# Editing a nanobody against an ASCH domain-containing protein

A lysine, with its long hydrocarbon stem and positively charged tip, sits beside a tryptophan on a helix of our target, an ASCH domain-containing protein from Rhodobacterales.

The target sequence, which may be one domain of the protein: MTNRHKMTFVNPTFHPGLNITVRHGDKWARLARIGDLIEIDGPEGVISAPVAGLLHCAEIADIPDGIMALEHDTDARNHTGLRRILDDIYGPTDSGLREVTVVFLTIE

The binder is a nanobody (VHH), starting from: QVQLVETGGGLVQAGGSLRLSCATSGFTISDYEMGWYRQAPGKERELVASILYADITDYADSVKGRFTISRDNAKNTISLEMNSLKPDDTAVYYCNIIPDSRRGPLNWGQGTQVTVSS

This is the structural model for those sequences.
Amino acid sequence: MTNRHKMTFVNPTFHPGLNITVRHGDKWARLARIGDLIEIDGPEGVISAPVAGLLHCAEIADIPDGIMALEHDTDARNHTGLRRILDDIYGPTDSGLREVTVVFLTIE
Amino acid sequence: QVQLVETGGGLVQAGGSLRLSCATSGFTISDYEMGWYRQAPGKERELVASILYADITDYADSVKGRFTISRDNAKNTISLEMNSLKPDDTAVYYCNIIPDSRRGPLNWGQGTQVTVSS
């Protein structure tokens, strides 16, 4: 069964092809499946992007550099930038480690 | 058009309880991950509880077991039940949509003050 999900992006800067978005925790890893559709509600309308993959990491640093380059937000295309952004959204973690889920999206 | 209105804050003794409410308008909360944040003076805003539209929840370590986030899709409201309150829980509490990977907050309301006396 293909489910549809909604994600809000304040300033999406997707490139054609494979993108990632990184979410705090494991909620999206428990909810989404490969082949599900993400409805992206951005300033230029709603687009649908299939989930091409999911990667659950116990810590931001565990995301390979090559995967980081697929982040739609240029400020989040490295581990330091991603950590700063997520700390701004969620607050810093007690341990200094941040569990994350990488959601792979195909953009036309 | 989108509004977030936090209520339910107040002054309470340590060990007490409060229930916060977030009235939303202009969108359907079941379509979004929603969260409660708090900010004490001189500190960064931190997420304390979140709820995804499939009722999957998560909590900051500092509040686990004491706080419960819930939502009422029919009333378009999100609640935070806070039990066993501590002075360190003193803060302004805000609700919001939890964005993906973005700098800065979205659409913050006025918040509701929670003050826990020792």
């Amino acid at each position: 069964m293909t489910n549809r999900h909604k994600m809000t992006f304040v300033n999406p800067t997707f490139h054609p092809g494979l993108n990632i978005t990184v979410r705090h925790g494991d909620k999206w890893a428990r909810l989404a499946r490969i082949g599900d559709l993400i409805e992206i509600d951005g300033p230029e309308g709603v687009i649908s992007a299939p989930v091409a993959g999911l990667l659950h990491c116990a810590e931001i640093a565990d995301i390979p550099d090559g995967i980081m380059a697929l982040e739609h937000d240029t400020d989040a295309r490295n581990h330091t930038g991603l950590r700063r952004i997520l700390d701004d959204i969620y607050g810093p973690t007690d341990s200094g480690l941040r569990e994350v889920t990488v959601v792979f999206l195909t953009i036309e | 058009q989108v509004q977030l209105v936090e209520t339910g804050g107040g002054l309470v003794q340590a060990g007490g309880s409060l229930r916060l409410s977030c009235a939303t308008s202009g969108f359907t909360i079941s379509d979004y991950e929603m969260g409660w944040y708090r900010q004490a003076p001189g500190k960064e805003r931190e997420l304390v509880a979140s709820i995804l539209y499939a009722d999957i929840t998560d909590y900051a370590d500092s509040v686990k077991g004491r706080f419960t986030i819930s939502r009422d899709n029919a009333k378009n409201t999100i609640s935070l039940e806070m039990n066993s309150l501590k002075p360190d829980d003193t803060a302004v509490y805000y609700c919001n949509i939890i964005p993906d990977s973005r700098r800065g907050p979205l659409n913050w309301g006025q918040g509701t003050q929670v003050t826990v006396s020792s």

Every structure and binding outcome here is a computer prediction, not a measurement. Numbering runs sequentially along each chain, without an antibody scheme. Each mutant is built on the running best, initially the starting design, which has no reliable placement on the target.

## Glu33 to Tyr

Changing Glu33 to Tyr in the binder's CDR1 is predicted to diminish binding. An acid becomes a bulky aromatic, but neither design docks convincingly, so contacts cannot explain the result. Glu33 stays.

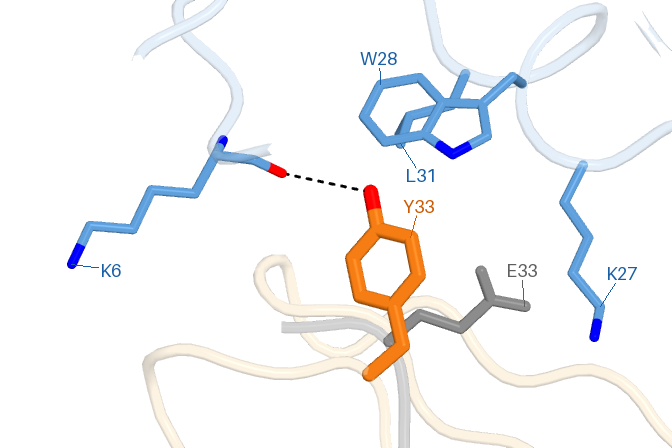
Glu33 to Tyr, with the old side chain gray, the new one orange, and target Lys6, Lys27, Trp28 and Leu31 blue. Here and below, any dashes link polar atoms that lie close in one sampled model; a bond that most other predictions lack is treated as absent in the text.

## Ser50 to Thr, Tyr53 to Arg, Arg103 to Leu

Ser50 to Thr and Tyr53 to Arg in CDR2, with Arg103 to Leu in CDR3, diminish predicted binding. There is still no trustworthy interface to inspect, and the starting design remains the running best.

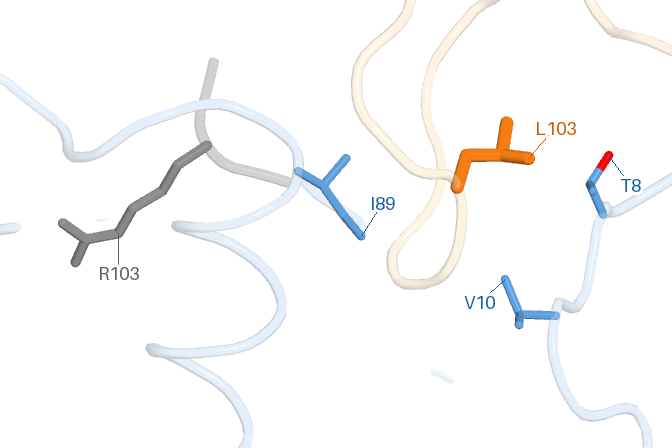
Arg103 to Leu near target Thr8, Val10 and Ile89, with the old binder overlaid on the new pose.

## Arg102 to Tyr

Arg102 to Tyr in CDR3 is predicted to boost binding and is carried forward. The binder now has a credible pose, in which Tyr102 just grazes target Arg23. Removing a positive charge near that arginine may relieve repulsion, though so faint a contact explains little.

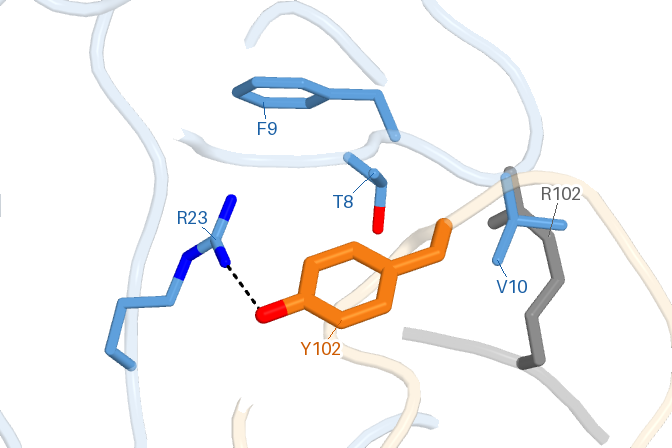
Arg102 to Tyr near target Phe9, Val10 and Arg23, with the old binder overlaid on the new pose.

## Glu33 to Asp, Ile56 to Thr, Ser101 to Trp

Together, Glu33 to Asp, Ile56 to Thr and Ser101 to Trp are predicted to diminish binding greatly, and are discarded. In the running best, Glu33 forms a salt bridge with target Lys27, Ile56 rests against target Lys27 and Leu31, and Ser101 skims target Val10, Asn11 and Ile89. The mutant has no dependable pose. A shorter acid, lost hydrophobic surface or an oversized ring could each be responsible.

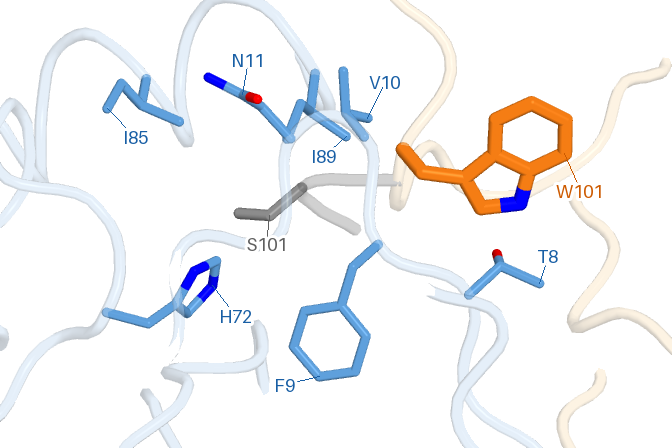
Ser101 to Trp, overlaid on the earlier pose, near target Val10, Asn11 and Ile89.

## Glu33 to Thr, Tyr102 to Leu

Predicted binding diminishes sharply with Glu33 to Thr and Tyr102 to Leu, so neither is kept. The placement becomes uncertain. Uncharged threonine cannot form the salt bridge to target Lys27, probably a greater loss than the tyrosine's light touch on target Arg23, although the two edits are not separated.

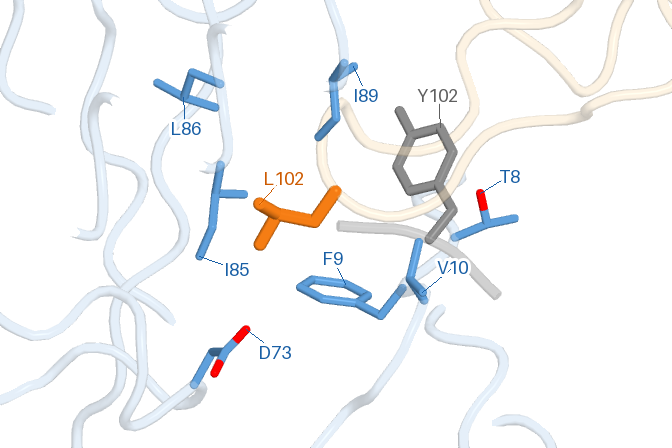
Tyr102 to Leu, overlaid on the earlier pose, near target Phe9, Val10 and Ile89.

## Tyr53 to Asp, Ile56 to Val, Pro99 to Ala

Tyr53 to Asp, Ile56 to Val and Pro99 to Ala boost predicted binding, giving a new running best. In CDR2, Asp53 gives up the tyrosine's hydrogen bond and packing with target His5 but still meets target Leu31. Val56 keeps target Lys27 and exchanges Leu31 for Arg30. In CDR3, position 99 shifts from target Ile89 to Thr8.

Hydrogen bonds also appear from binder Tyr32 to target Asp41, from binder Ser50 to target Lys27, and between the backbones of binder Asp100 and target Thr8. Binder Asp58 no longer crowds the like charge of target Asp26. The gain may reflect the whole interface settling differently.

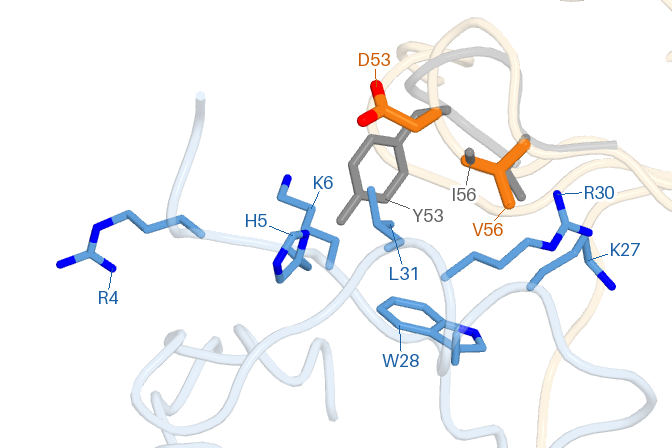
Tyr53 to Asp and Ile56 to Val beside target His5, Lys27, Arg30 and Leu31.

## Val56 to Pro, Tyr102 to Phe

The mutant with Val56 to Pro and Tyr102 to Phe has greatly diminished predicted binding and is dropped. Beforehand, Val56 lies against target Lys27 and Arg30, and Tyr102 against target Asn11; afterwards, no pose is reliable. Proline may distort the CDR2 backbone, but the missing tyrosine hydroxyl could also matter.

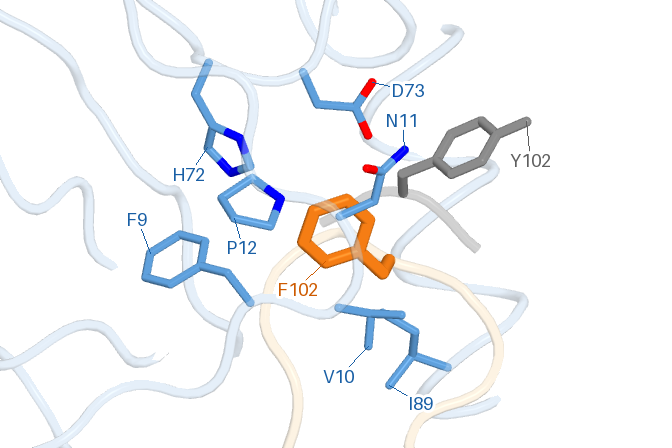
Tyr102 to Phe near target Asn11, His72 and Asp73.

## Tyr32 to Phe, Leu52 to Gly

Tyr32 to Phe with Leu52 to Gly is predicted to diminish binding severely, and the running best stands. Tyr32 touches target Thr8 and hydrogen-bonds to target Asp41, a bond phenylalanine's side chain cannot make. Leu52 covers Lys27, Trp28 and Leu31 on the target helix, a hydrophobic patch glycine would leave bare. Either loss might explain why the mutant no longer docks convincingly.

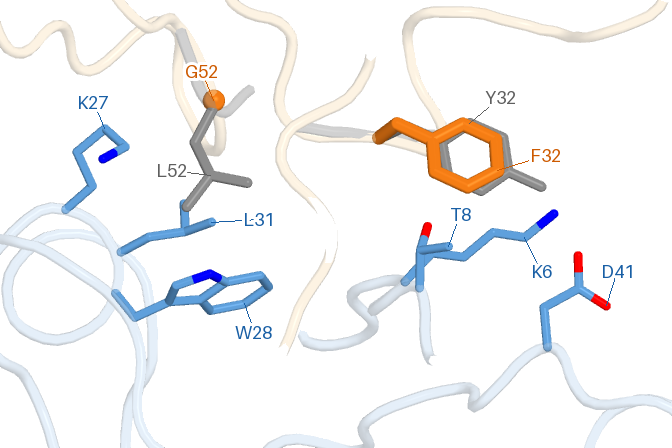
Tyr32 to Phe and Leu52 to Gly, overlaid on the earlier pose, near target Thr8, Trp28, Leu31 and Asp41.

## Thr57 to Asp, Ile98 to Leu, Pro105 to Lys

A boost in binding is predicted for Thr57 to Asp, Ile98 to Leu and Pro105 to Lys, and all three are kept. Their own contacts do not show why. Position 57 retains its backbone hydrogen bond to target Arg30, position 98 still leans on target Tyr90, and position 105 has no lasting contact either way. Elsewhere, binder Ser50 gains packing against target Lys27, and framework Ser62 gains a hydrogen bond to target Asp94.

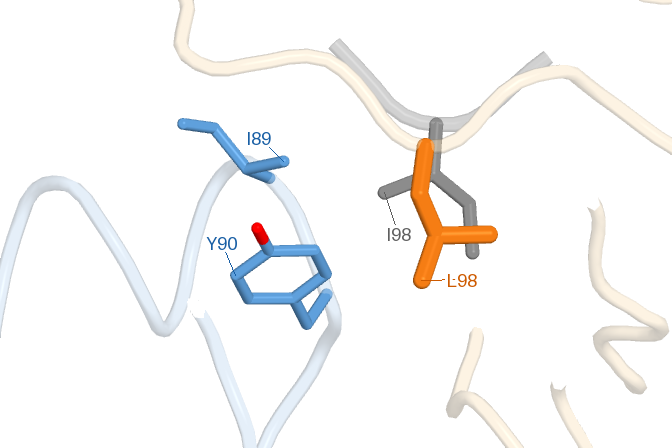
Ile98 to Leu beside target Ile89 and Tyr90.

## Ser50 to Trp, Tyr102 to Phe

Ser50 to Trp and Tyr102 to Phe greatly diminish predicted binding and are set aside. Little Ser50 fits against target Lys27 and hydrogen-bonds to it, while Tyr102 rests on target His72 and Asp73. The mutant cannot be placed with confidence. Tryptophan may crowd the lysine, but Phe102 has now appeared in two large losses and remains a suspect.

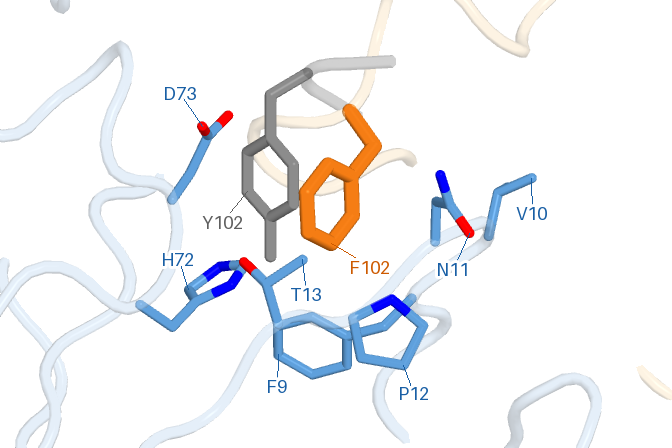
Tyr102 to Phe near target Val10, His72 and Asp73.

## Ile51 to Val, Leu52 to Thr

With Ile51 to Val and Leu52 to Thr, binding is predicted to diminish steeply, so both are rejected. Ile51 only brushes target Lys27, whereas Leu52 spans target Lys27, Trp28 and Leu31. As in the mutant with glycine at 52, the pose becomes unreliable, suggesting that this patch needs a sizeable nonpolar side chain.

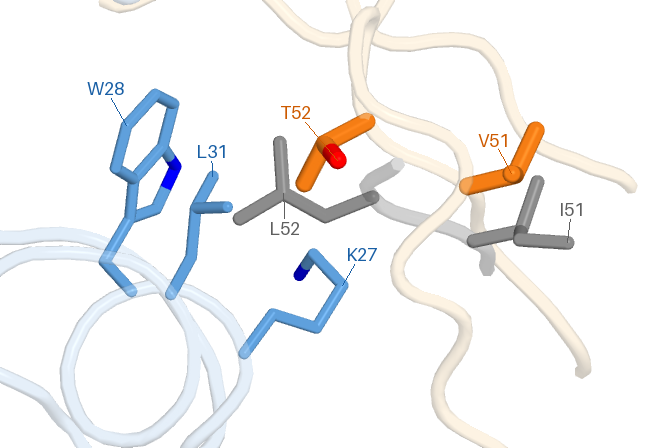
Leu52 to Thr and Ile51 to Val beside target Lys27, Trp28 and Leu31.

## Asp31 to Tyr, Asp58 to Tyr, Ser101 to Val

Combining Asp31 to Tyr, Asp58 to Tyr and Ser101 to Val is predicted to diminish binding greatly, and none is kept. Asp31 forms a salt bridge with target Lys6, and Ser101 touches target Val10. Asp58 contacts target Lys27 while lying near the target acids Asp26 and Glu99. No clear pose survives, so any relief of repulsion seems outweighed by the lost bridge or added bulk.

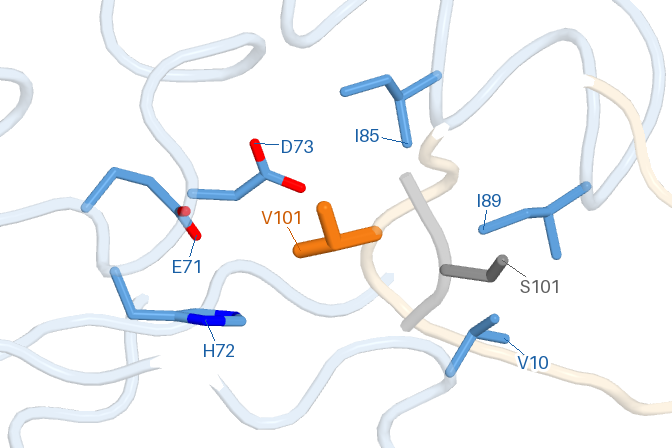
Ser101 to Val near target Val10, His72 and Ile89.

## Tyr32 to His, Tyr102 to Ile

Tyr32 to His and Tyr102 to Ile leave predicted binding essentially unchanged, and the running best keeps both tyrosines. Position 32 trades packing against target Lys6 for a hydrogen bond to target Thr8. Position 102 moves from target His72 and Asp73 to the hydrophobic Val10 and Ile89, and binder Ser62 loses a backbone hydrogen bond to target Asp94. The gains and losses plausibly cancel.

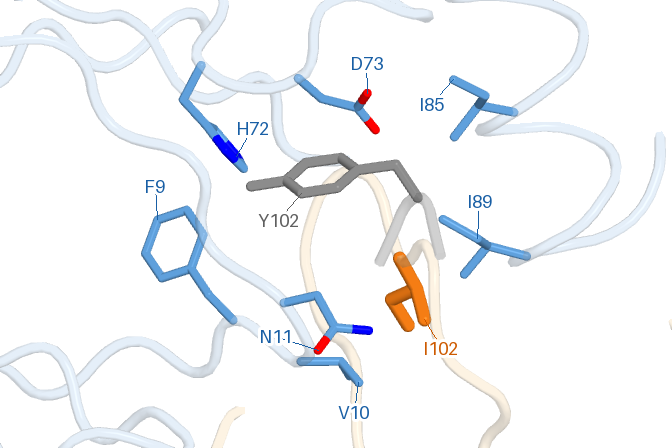
Tyr102 to Ile among target Val10, His72, Asp73 and Ile89.

## Asp31 to Tyr, Glu33 to Ala, Arg103 to Tyr

Asp31 to Tyr, Glu33 to Ala and Arg103 to Tyr sharply diminish predicted binding and are discarded. The edits remove the CDR1 acids that pair with target Lys6 and Lys27, along with Glu33's hydrogen bond to target Trp28, and leave no credible pose. Those losses probably outweigh disturbing Arg103's contact with target Asn11.

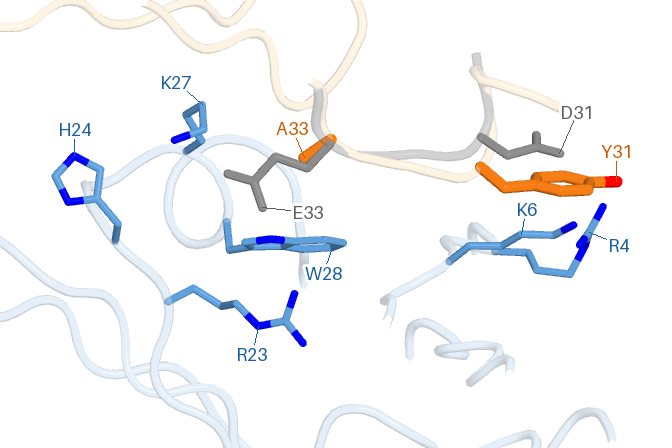
Asp31 to Tyr and Glu33 to Ala, overlaid on the earlier pose, near target Lys6, Lys27 and Trp28.

## Ser101 to Gly, Leu106 to Ile

In CDR3, Ser101 to Gly and Leu106 to Ile are predicted to boost binding, and both carry forward. Contacts do not account for this. Ser101 had rested on target Val10, whereas Gly101 merely grazes target Ile89. Position 106 loses its faint touch on target Val10, and binder Ser62 its backbone bond to target Asp94. Glycine may let the loop adopt a less strained shape.

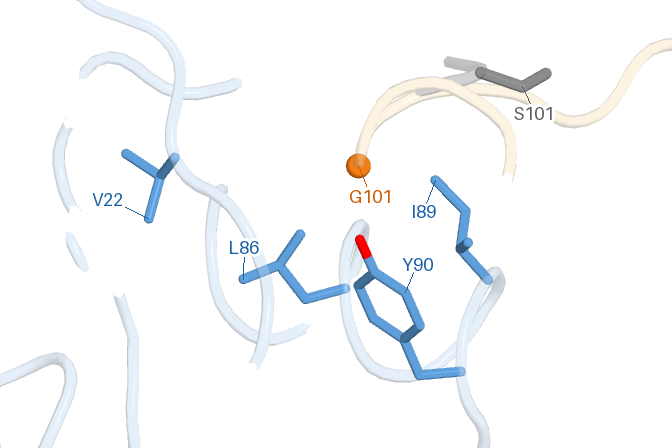
Ser101 to Gly near target Leu86, Ile89 and Tyr90, with the old binder overlaid on the new pose.

## Asp58 to Asn, Arg103 to Gly

Binding is predicted to diminish greatly with Asp58 to Asn and Arg103 to Gly, so the running best holds. Neutralizing Asp58 might be expected to ease repulsion from target Asp26 and Glu99, and Arg103 has no persistent contact, yet the pose becomes uncertain. The contacts offer no clear reason. Perhaps the acid helps hold neighboring target Lys27, or another glycine makes CDR3 too floppy.

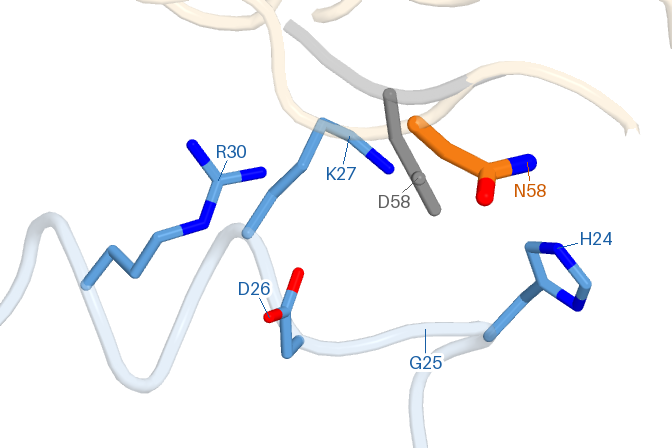
Asp58 to Asn, overlaid on the earlier pose, near target Asp26, Lys27 and Arg30.

## Asp57 to Thr, Tyr102 to Asn

Asp57 to Thr and Tyr102 to Asn diminish predicted binding and are not kept. The backbone hydrogen bond from position 57 to target Arg30 persists. Asn102 meets target Ile89, whereas Tyr102 has no steady partner in the running best. A polar amide may suit that hydrophobic spot poorly, or the lost charge at 57 may matter.

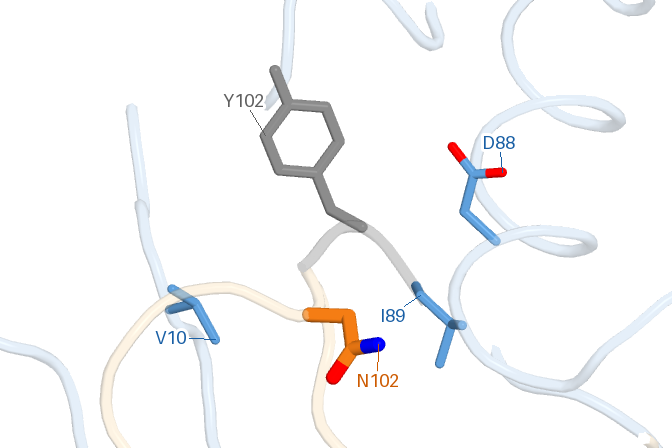
Tyr102 to Asn near target Val10, Asp88 and Ile89, with the old binder overlaid on the new pose.

## Val56 to Ile, Asp100 to Gly

Val56 to Ile and Asp100 to Gly are predicted to boost binding, and both are adopted. The restored Ile56 meets target Lys27, Arg30 and Leu31, just as valine does. Gly100 keeps a backbone hydrogen bond to target Thr8 but gives up the aspartate's packing with target Phe9 and salt bridge with target Arg23. Fuller packing at 56 or a freer backbone at 100 may more than repay those losses.

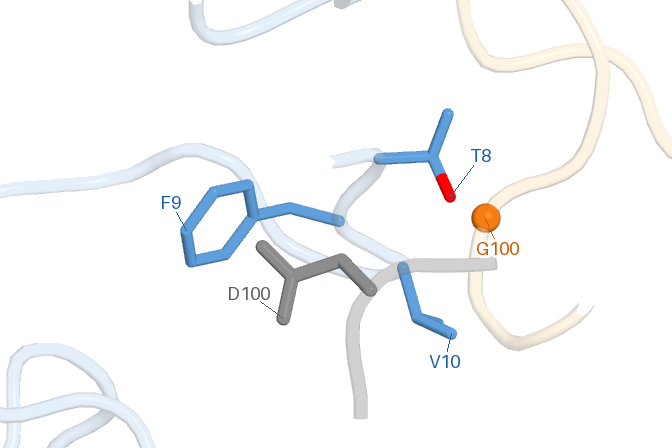
Asp100 to Gly near target Thr8, Phe9 and Val10, with the old binder overlaid on the new pose.

## The final design

This last mutant is the overall best, with a confidently modelled interface and far stronger predicted binding than the start. It carries Asp53, Asp57, Leu98, Ala99, Gly100, Gly101, Tyr102, Lys105 and Ile106.

Its sequence: QVQLVETGGGLVQAGGSLRLSCATSGFTISDYEMGWYRQAPGKERELVASILDADIDDYADSVKGRFTISRDNAKNTISLEMNSLKPDDTAVYYCNILAGGYRGKINWGQGTQVTVSS

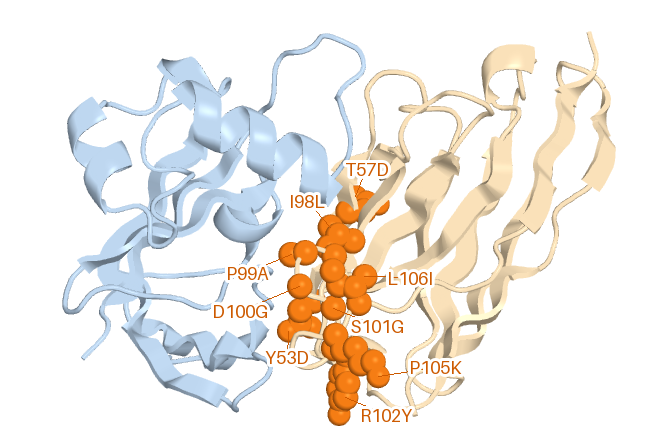
The whole final complex, with the target pale blue, the binder pale orange, and side chains that differ from the start as orange spheres.

## What this target wants

The predictions favor a binder that surrounds target Lys27, with a glutamate at 33 to pair with its charge, a small hydrogen-bonding residue at 50, and aliphatic side chains at 52 and 56 to cover its stem and the adjoining helix. They also favor an acid at 31 for target Lys6, a hydrogen-bonding ring at 32, and keeping Asp58 despite nearby target acids. Binder Leu98 and framework Tyr37 and Leu47 form a second hydrophobic cluster around target Tyr90.

Binder positions 57 and 100 hydrogen-bond through their backbones, to target Arg30 and Thr8. In CDR3, the predictions lean toward small residues at 99 to 101, and tyrosine over arginine at 102. They disfavor removing the CDR1 acids, shrinking Leu52, adding bulk at 50 or 101, and placing proline at 56. Since most edits come in groups, these preferences at single positions are largely inferences.